Substitutions in an antibody against a KilA-N domain protein

The target is a KilA-N domain protein from Bacteroides, possibly one domain of a longer chain. The binder is an antibody Fv with a heavy and a light chain, each numbered sequentially.

Target sequence: MAELRILDFNGTQVSFVVGGRTVLVCVSELSKSLTKAQQPSRWLATKQAKELIRQISQMKRIQVESLVNVRHGGVINGTWMYAEVAVAYAKWLSPEIGKNCSEGIKEVIGVKTSK

Starting design: VH: DVQLQESGPSLVKPSQTLSLTCSVTGDSITNIGVSWIRKFPGNRLEYMGYVFTQEVIFYNPSLKSRISITRDTSKNQYYLDLNSVTTEDTATYYCANEGYDYWGQGTLVTVSA VL: DIVLTQSPATLSVTPGNSVSLSCRASQSVNNYLHWYQQKSHESPRLLIKYATTRESGIPSRFSGSGSGTDFTLSINSVETEDFGMYFCQQLSLTLYTFGGGTKLEIK

Predicted starting complex, target first:
Amino acid sequence: MAELRILDFNGTQVSFVVGGRTVLVCVSELSKSLTKAQQPSRWLATKQAKELIRQISQMKRIQVESLVNVRHGGVINGTWMYAEVAVAYAKWLSPEIGKNCSEGIKEVIGVKTSK
Amino acid sequence: DVQLQESGPSLVKPSQTLSLTCSVTGDSITNIGVSWIRKFPGNRLEYMGYVFTQEVIFYNPSLKSRISITRDTSKNQYYLDLNSVTTEDTATYYCANEGYDYWGQGTLVTVSA
Amino acid sequence: DIVLTQSPATLSVTPGNSVSLSCRASQSVNNYLHWYQQKSHESPRLLIKYATTRESGIPSRFSGSGSGTDFTLSINSVETEDFGMYFCQQLSLTLYTFGGGTKLEIK
Repeated sequence: MAELRILDFNGTQVSFVVGGRTVLVCVSELSKSLTKAQQPSRWLATKQAKELIRQISQMKRIQVESLVNVRHGGVINGTWMYAEVAVAYAKWLSPEIGKNCSEGIKEVIGVKTSK
Repeated sequence: DVQLQESGPSLVKPSQTLSLTCSVTGDSITNIGVSWIRKFPGNRLEYMGYVFTQEVIFYNPSLKSRISITRDTSKNQYYLDLNSVTTEDTATYYCANEGYDYWGQGTLVTVSA
Repeated sequence: DIVLTQSPATLSVTPGNSVSLSCRASQSVNNYLHWYQQKSHESPRLLIKYATTRESGIPSRFSGSGSGTDFTLSINSVETEDFGMYFCQQLSLTLYTFGGGTKLEIK
């Protein structure tokens, strides 16, 4: 059963969808106050992003359409990326956004962060 | 233009599985999310579910033990299976895109002994 | 679950007059509310999306207002083709729900 989780990072709300073993991050929410050059479509067009997505698809045996999804309508609209892809995009934006994305993913799957 | 069309049996016996197909033309279903909605006699509409990805599906909790939504990208089709039907599952079944601006024509399914 | 209560259940109107249809949500749905028209033996037709935005091709006599929990569909100068059922739908949570409908009929 799928679940929508919303976490707040310094006033920026970021949505996560959890279904079975899959976590997706609404990366358009990470970038909504950023420039056009920083939007998901610009990163996805890079050779680095395309190669990463191909590698993740092969290694995890997950189809590309399950790694990056664009949805239109309702509360779950936006650009959604599988967790590992989302972290790469978030790090491309900034170290802070990358850290927040990684911490959010760990929180929604219940992984302890204590030492 | 995107077009959707429901197909399947019009009569199903109680305890059987209702199986419907939503055929999509005008765009790939990898680009279009689809919802299933049904309308009961008496004009009550009920959202049944929505495929977000092949692995992530949002189901109406009241149906979650009986419902399965799948797809076949090579045929550009979505499928609805509703198990263990009763006469209370008699309804007109629709598929619609995620923006709800395109709906199929609907297919009436009657559950009767 | 978010419950949408539509009122009145039936609204009788003479063509040319204006009407307002109410949809009230059991909790805030922000602007995630759509309005539909459904005539007999037809599929629902999207009229208004996100509370106030008229869908392409919908006559300007239809308008939507409201946010949060209290929403209104207005039909200015009702025409004979406007008779039928009207539904609201919320898309604020992942379980989308519909109102019970308002029947608009000729007086």

The site spans the target's N-terminal residues, a strand surface that includes V17, L24, R71 and W80, and a glycine-rich loop from H72 to I76. Heavy CDR-H2 lies against the strands, while CDR-H3 and the light chain meet the loop. All structures and binding effects here are computed, not measured. Each step alters the incumbent, the best design so far, and is compared with it.

1. Does light S92M damage the interface? Result: Yes, predicted binding suffers. Light S92, in CDR-L3, only grazes target V75, and with methionine there the complex has no reliable pose. The longer side chain may be hard to accommodate in this setting, though so faint a contact explains little. The starting design remains the incumbent.

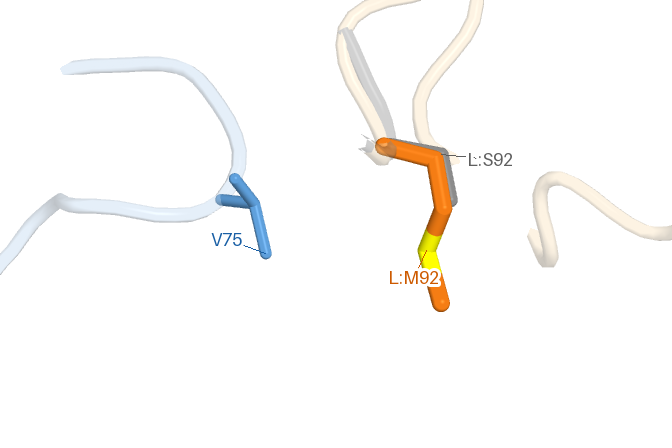
Light S92M near target V75, overlaid on the earlier pose, with the old side chain gray, the new one orange and target residues blue. Throughout, dashed lines are the polar contacts of just the one model drawn; the description keeps to bonds found in a majority of the models.

2. Assume light S92M and light L93T are introduced together. Is binding predicted to drop? Result: No, it is predicted to rise greatly. Both CDR-L3 positions just brush target V75 before and after, so the contacts do not explain the gain. Since the methionine alone does worse, the smaller, more polar threonine appears to matter, either by itself or in partnership. Both substitutions are carried forward.

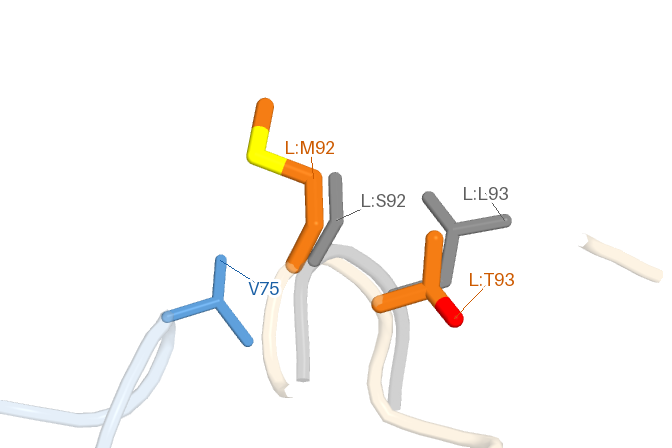
Light S92M and L93T beside target V75.

3. Does binding rise after heavy F52Y with light Y96F? Result: No, predicted binding falls steeply. Heavy F52 nestles among target V17, L24, R71, I76 and W80, and its backbone hydrogen-bonds to R71. Light Y96, in CDR-L3, skims target G73, V75 and I76. The variant has no dependable pose. Burying a hydroxyl in that largely nonpolar patch could be costly, but so could removing one from light 96. Neither substitution is kept.

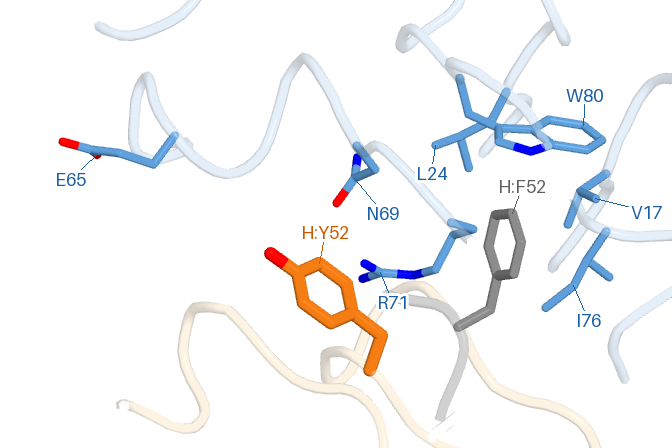
Heavy F52Y, overlaid on the earlier pose, with target V17, L24, E65, N69, R71, I76 and W80.

4. How does light Y32D affect recognition of the target? Result: Predicted recognition suffers. The CDR-L1 tyrosine rests on target G74, which aspartate hardly reaches. Elsewhere, heavy I57 gains a backbone hydrogen bond with target A2 and heavy E98 a salt bridge with target R71, while heavy Y50 loses its hydrogen bond to that arginine. Glycine leaves the backbone exposed, and a flat ring probably covers it better than a short, charged group. The incumbent stays.

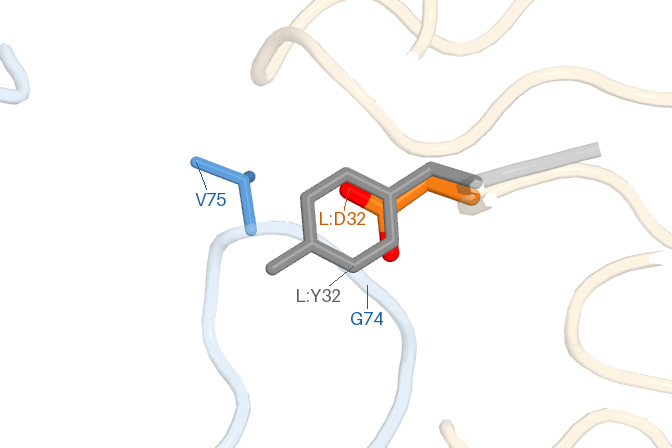
Light Y32D with target G74 and V75.

5. Is light Y96R a neutral change for binding? Result: No, it is predicted to be highly detrimental. The tyrosine makes only glancing contact with target G73, V75 and I76, yet arginine leaves no convincing pose. Position 96 typically lies near the junction of the heavy and light chains, so tyrosine may help shape the binding surface. It is retained.

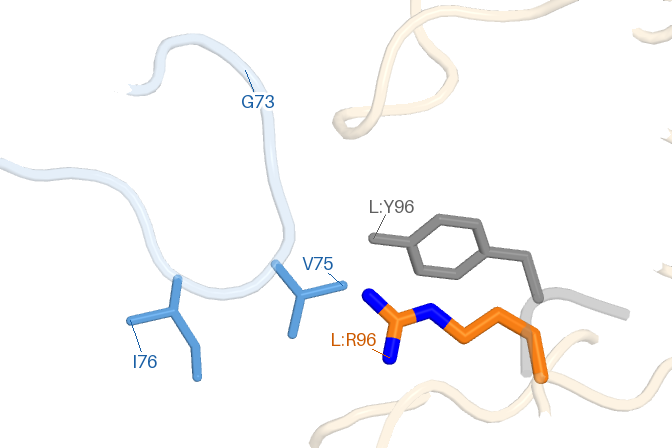
Light Y96R with target G73, V75 and I76.

6. Do heavy V56M, F58H and E98L with light Y50N damage the interface? Result: Yes, predicted binding suffers badly. In the incumbent, heavy V56 sits against target G19 and T22, and heavy F58 against target A2, E3 and V17. Heavy E98 lies along target R71 and H72, hydrogen-bonding to the H72 backbone, while light Y50, in CDR-L2, bonds to the target G74 backbone. The variant cannot be placed with confidence. Leucine cannot supply the glutamate's hydrogen bond, but no single substitution can be blamed, and all are dropped.

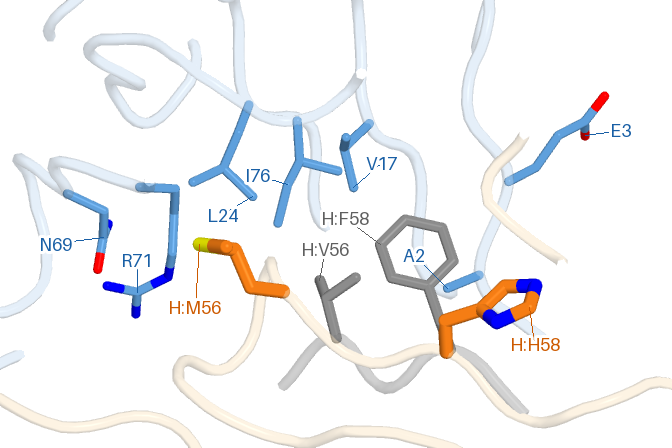
Heavy V56M and F58H, overlaid on the earlier pose, with target A2, E3, V17, L24, N69, R71 and I76.

7. Suppose heavy V56W, F58K and E98W are combined with light L91N. Is binding predicted to drop? Result: Yes, it is predicted to drop sharply. The same three heavy positions change, along with light L91, which leans on target G74 and shares a backbone hydrogen bond with target V75. No trustworthy pose emerges. Two bulky tryptophans may crowd the site while lysine and asparagine remove nonpolar packing, though their effects cannot be separated. The incumbent stands.

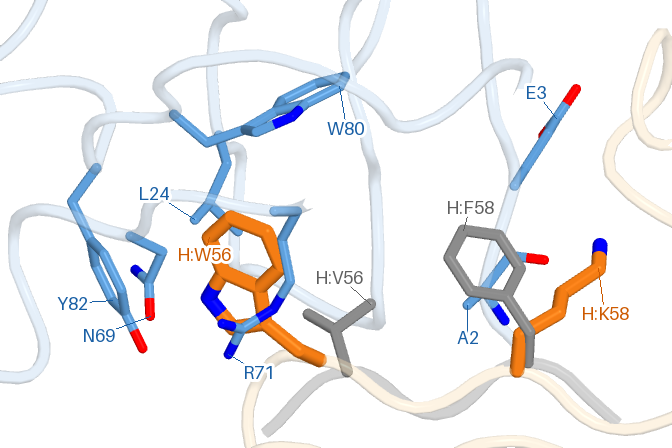
Heavy V56W and F58K, overlaid on the earlier pose, with target A2, E3, L24, N69, R71, W80 and Y82.

8. Does binding rise after heavy N31E? Result: No, predicted binding stays about flat. Asparagine and glutamate at this CDR-H1 position both make only marginal contact with target R71. The added negative charge forms no salt bridge, suggesting that it is too peripheral to help. The substitution is not adopted.

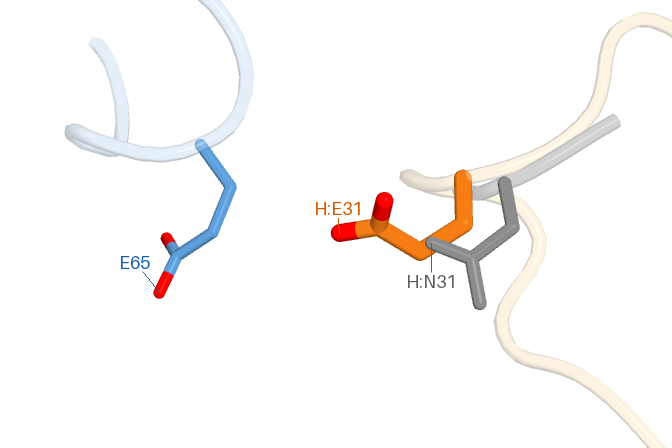
Heavy N31E with target E65.

9. What does heavy Y50R do to recognition? Result: Predicted recognition weakens. The CDR-H2 tyrosine hydrogen-bonds to target R71 and packs against target I76, whereas arginine loses the bond and scarcely meets I76. New contacts, from heavy F58 to target I76, heavy E98 to target R71 (a salt bridge) and light Y32 to target V75, do not compensate. Poorer packing and a positive charge near the target's arginine are plausible causes. Tyrosine stays.

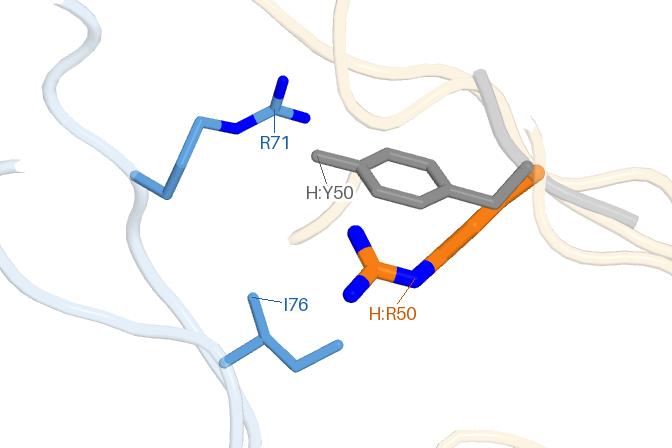
Heavy Y50R with target R71 and I76.

10. Is light L91I neutral for binding? Result: No, it is predicted to be very harmful. Isoleucine still packs against target G74, but the backbone hydrogen bond with target V75 disappears. Branching closer to the main chain may shift CDR-L3 out of register, showing how a side chain can matter to a bond it does not itself make. Leucine is kept.

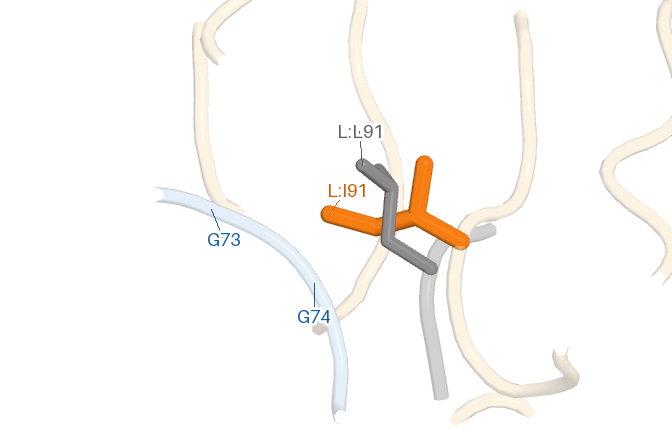
Light L91I with target G73 and G74.

11. Does light L91F damage the interface? Result: Yes, predicted binding suffers severely. Leucine's fit against target G74 and V75 gives way to an uncertain pose. With isoleucine also doing poorly, the position seems to need leucine's particular shape, beyond being nonpolar. The incumbent is unchanged.

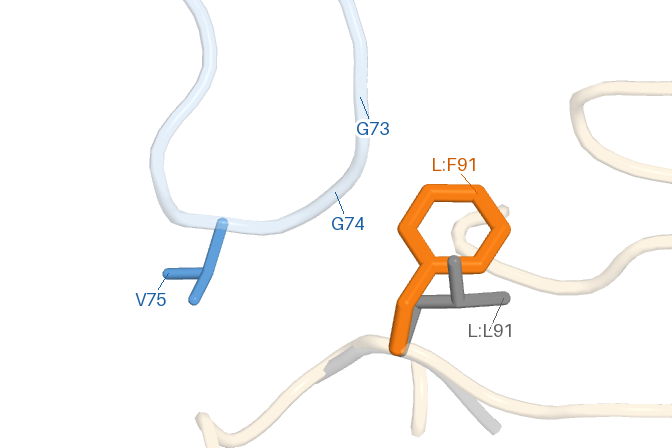
Light L91F with target G73, G74 and V75.

12. Assume heavy G99S is introduced. Is binding predicted to drop? Result: No, it is predicted to rise. The CDR-H3 glycine has no consistent target contact, while serine lightly touches target H72. That contact is slim, so serine may also help by restraining the loop next to heavy E98. This variant becomes the incumbent.

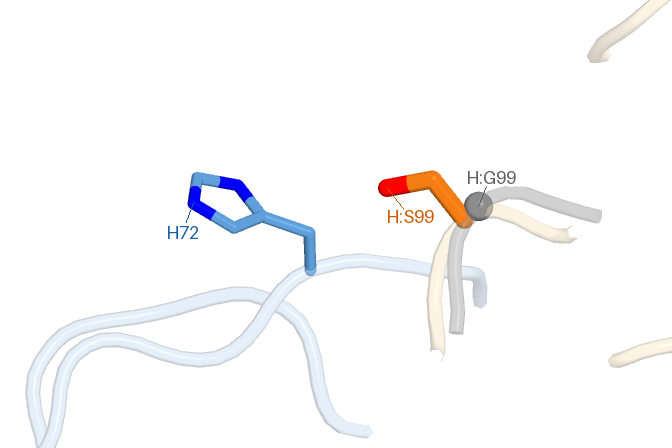
Heavy G99S with target H72.

13. Does binding rise after heavy G33Y, Q54P and V56I with light N30G? Result: Yes, predicted binding rises. Heavy G33, in CDR-H1, only grazes target R71, but tyrosine packs against it and target E65, and hydrogen-bonds to E65. Heavy P54 also rests on that glutamate, where glutamine has no lasting contact. Heavy I56 adds target V17 to the valine's contacts with G19 and T22. Light 30 stays clear of the target. Heavy V51 gains a backbone hydrogen bond to target R71, and heavy Y50 loses its bond there. The broader interface probably helps, though the credit belongs to the set. All four are carried forward.

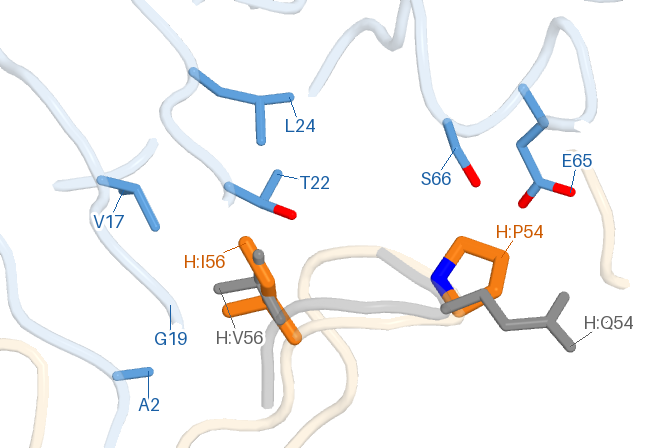
Heavy V56I and Q54P with target A2, V17, G19, T22, L24, E65 and S66.

14. How do light Y50N and Y96E affect recognition? Result: Predicted recognition suffers greatly. Light Y50 gives up its hydrogen bond to the target G74 backbone, and light Y96 its faint contacts along target G73 to I76. Neither replacement keeps steady contact, and heavy F52 also loses its packing on target L24. The shorter side chains probably leave the target loop unsupported. Both are discarded.

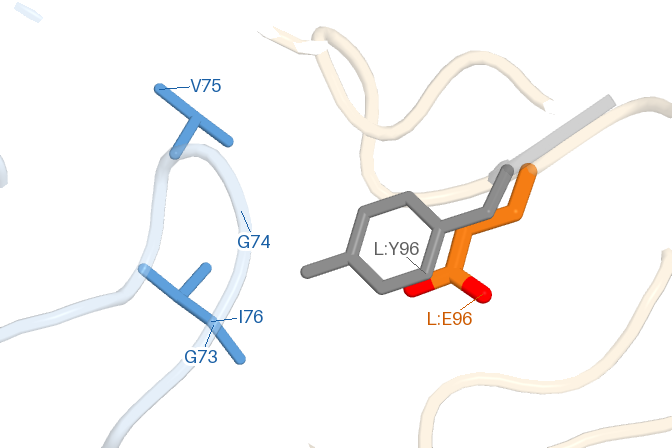
Light Y96E with target G73, G74, V75 and I76.

15. Are heavy Y50L and F52V with light Y50G and Y96V neutral for binding? Result: No, they are predicted to be strongly detrimental. Four aromatic side chains go at once: heavy Y50 from target I76, heavy F52 from the patch around target W80, and both light tyrosines from the target loop. No credible pose remains. The smaller replacements presumably leave gaps, but their shares are unknown. The incumbent holds.

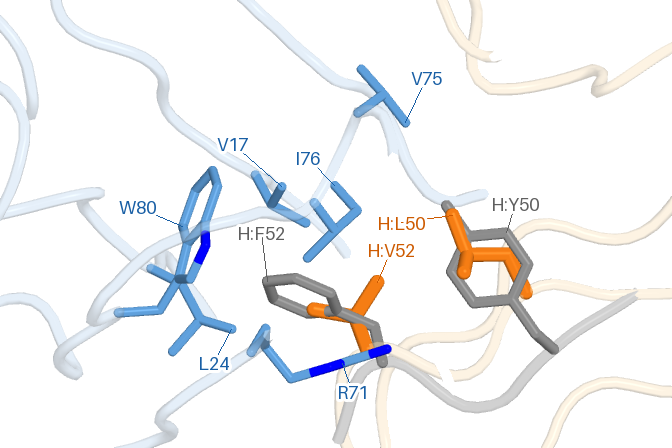
Heavy F52V and Y50L with target V17, L24, R71, V75, I76 and W80.

16. Do heavy T53S and light Y96L damage the interface? Result: Yes, predicted binding suffers a large loss. Heavy T53 packs against target L24, whereas serine, lacking the methyl group, only skims L24 and N69. Light L96 loses the tyrosine's contact with the target loop. Heavy I56 picks up target L24, but three polar links vanish: heavy Y33 to target E65, heavy E55 to target S66, and the salt bridge from heavy R71 to target E65. Either substitution could be responsible, and neither is kept.

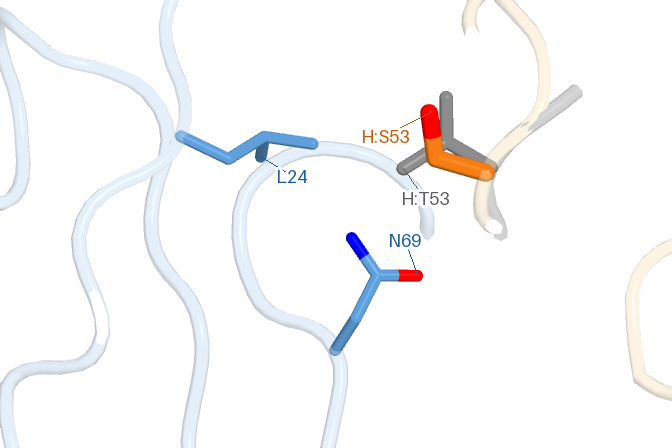
Heavy T53S with target L24 and N69.

The best design is the one from step 13, with a confidently modelled interface and predicted binding far better than at the start. It carries heavy G33Y, Q54P, V56I and G99S, and light N30G, S92M and L93T.

Final design: VH: DVQLQESGPSLVKPSQTLSLTCSVTGDSITNIYVSWIRKFPGNRLEYMGYVFTPEIIFYNPSLKSRISITRDTSKNQYYLDLNSVTTEDTATYYCANESYDYWGQGTLVTVSA VL: DIVLTQSPATLSVTPGNSVSLSCRASQSVGNYLHWYQQKSHESPRLLIKYATTRESGIPSRFSGSGSGTDFTLSINSVETEDFGMYFCQQLMTTLYTFGGGTKLEIK

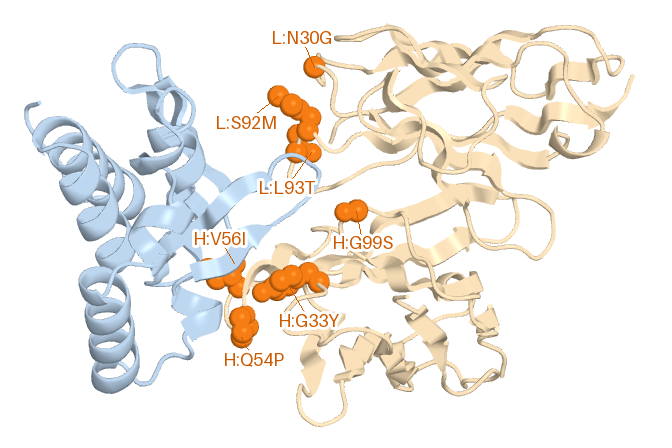
The whole final complex, with the target pale blue, the binder pale orange and side chains that differ from the start as orange spheres.

On the target's strand surface, the predictions favor nonpolar packing centered on heavy F52, flanked by heavy Y50, T53, I56 and F58, although only Y50 among these is varied alone. Target R71 and H72 are met by acidic heavy E98, with a small serine preferred over glycine at heavy 99. The favored design also reaches the helical target residues E65 and S66 through heavy Y33, P54, E55 and R71.

At the target's glycine-rich loop, the predictions favor contacts with the backbone: light L91 bonding to V75, light Y32 covering G74, and light Y50 bonding to G74. Light M92 is favored only alongside T93. Light Y96 is worth keeping despite its faint contacts, since every variant replacing it fares far worse, though only arginine is tried alone. The predictions argue against arginine at heavy 50 or light 96, aspartate at light 32, even conservative swaps at light 91, and trading several interface aromatics for smaller side chains.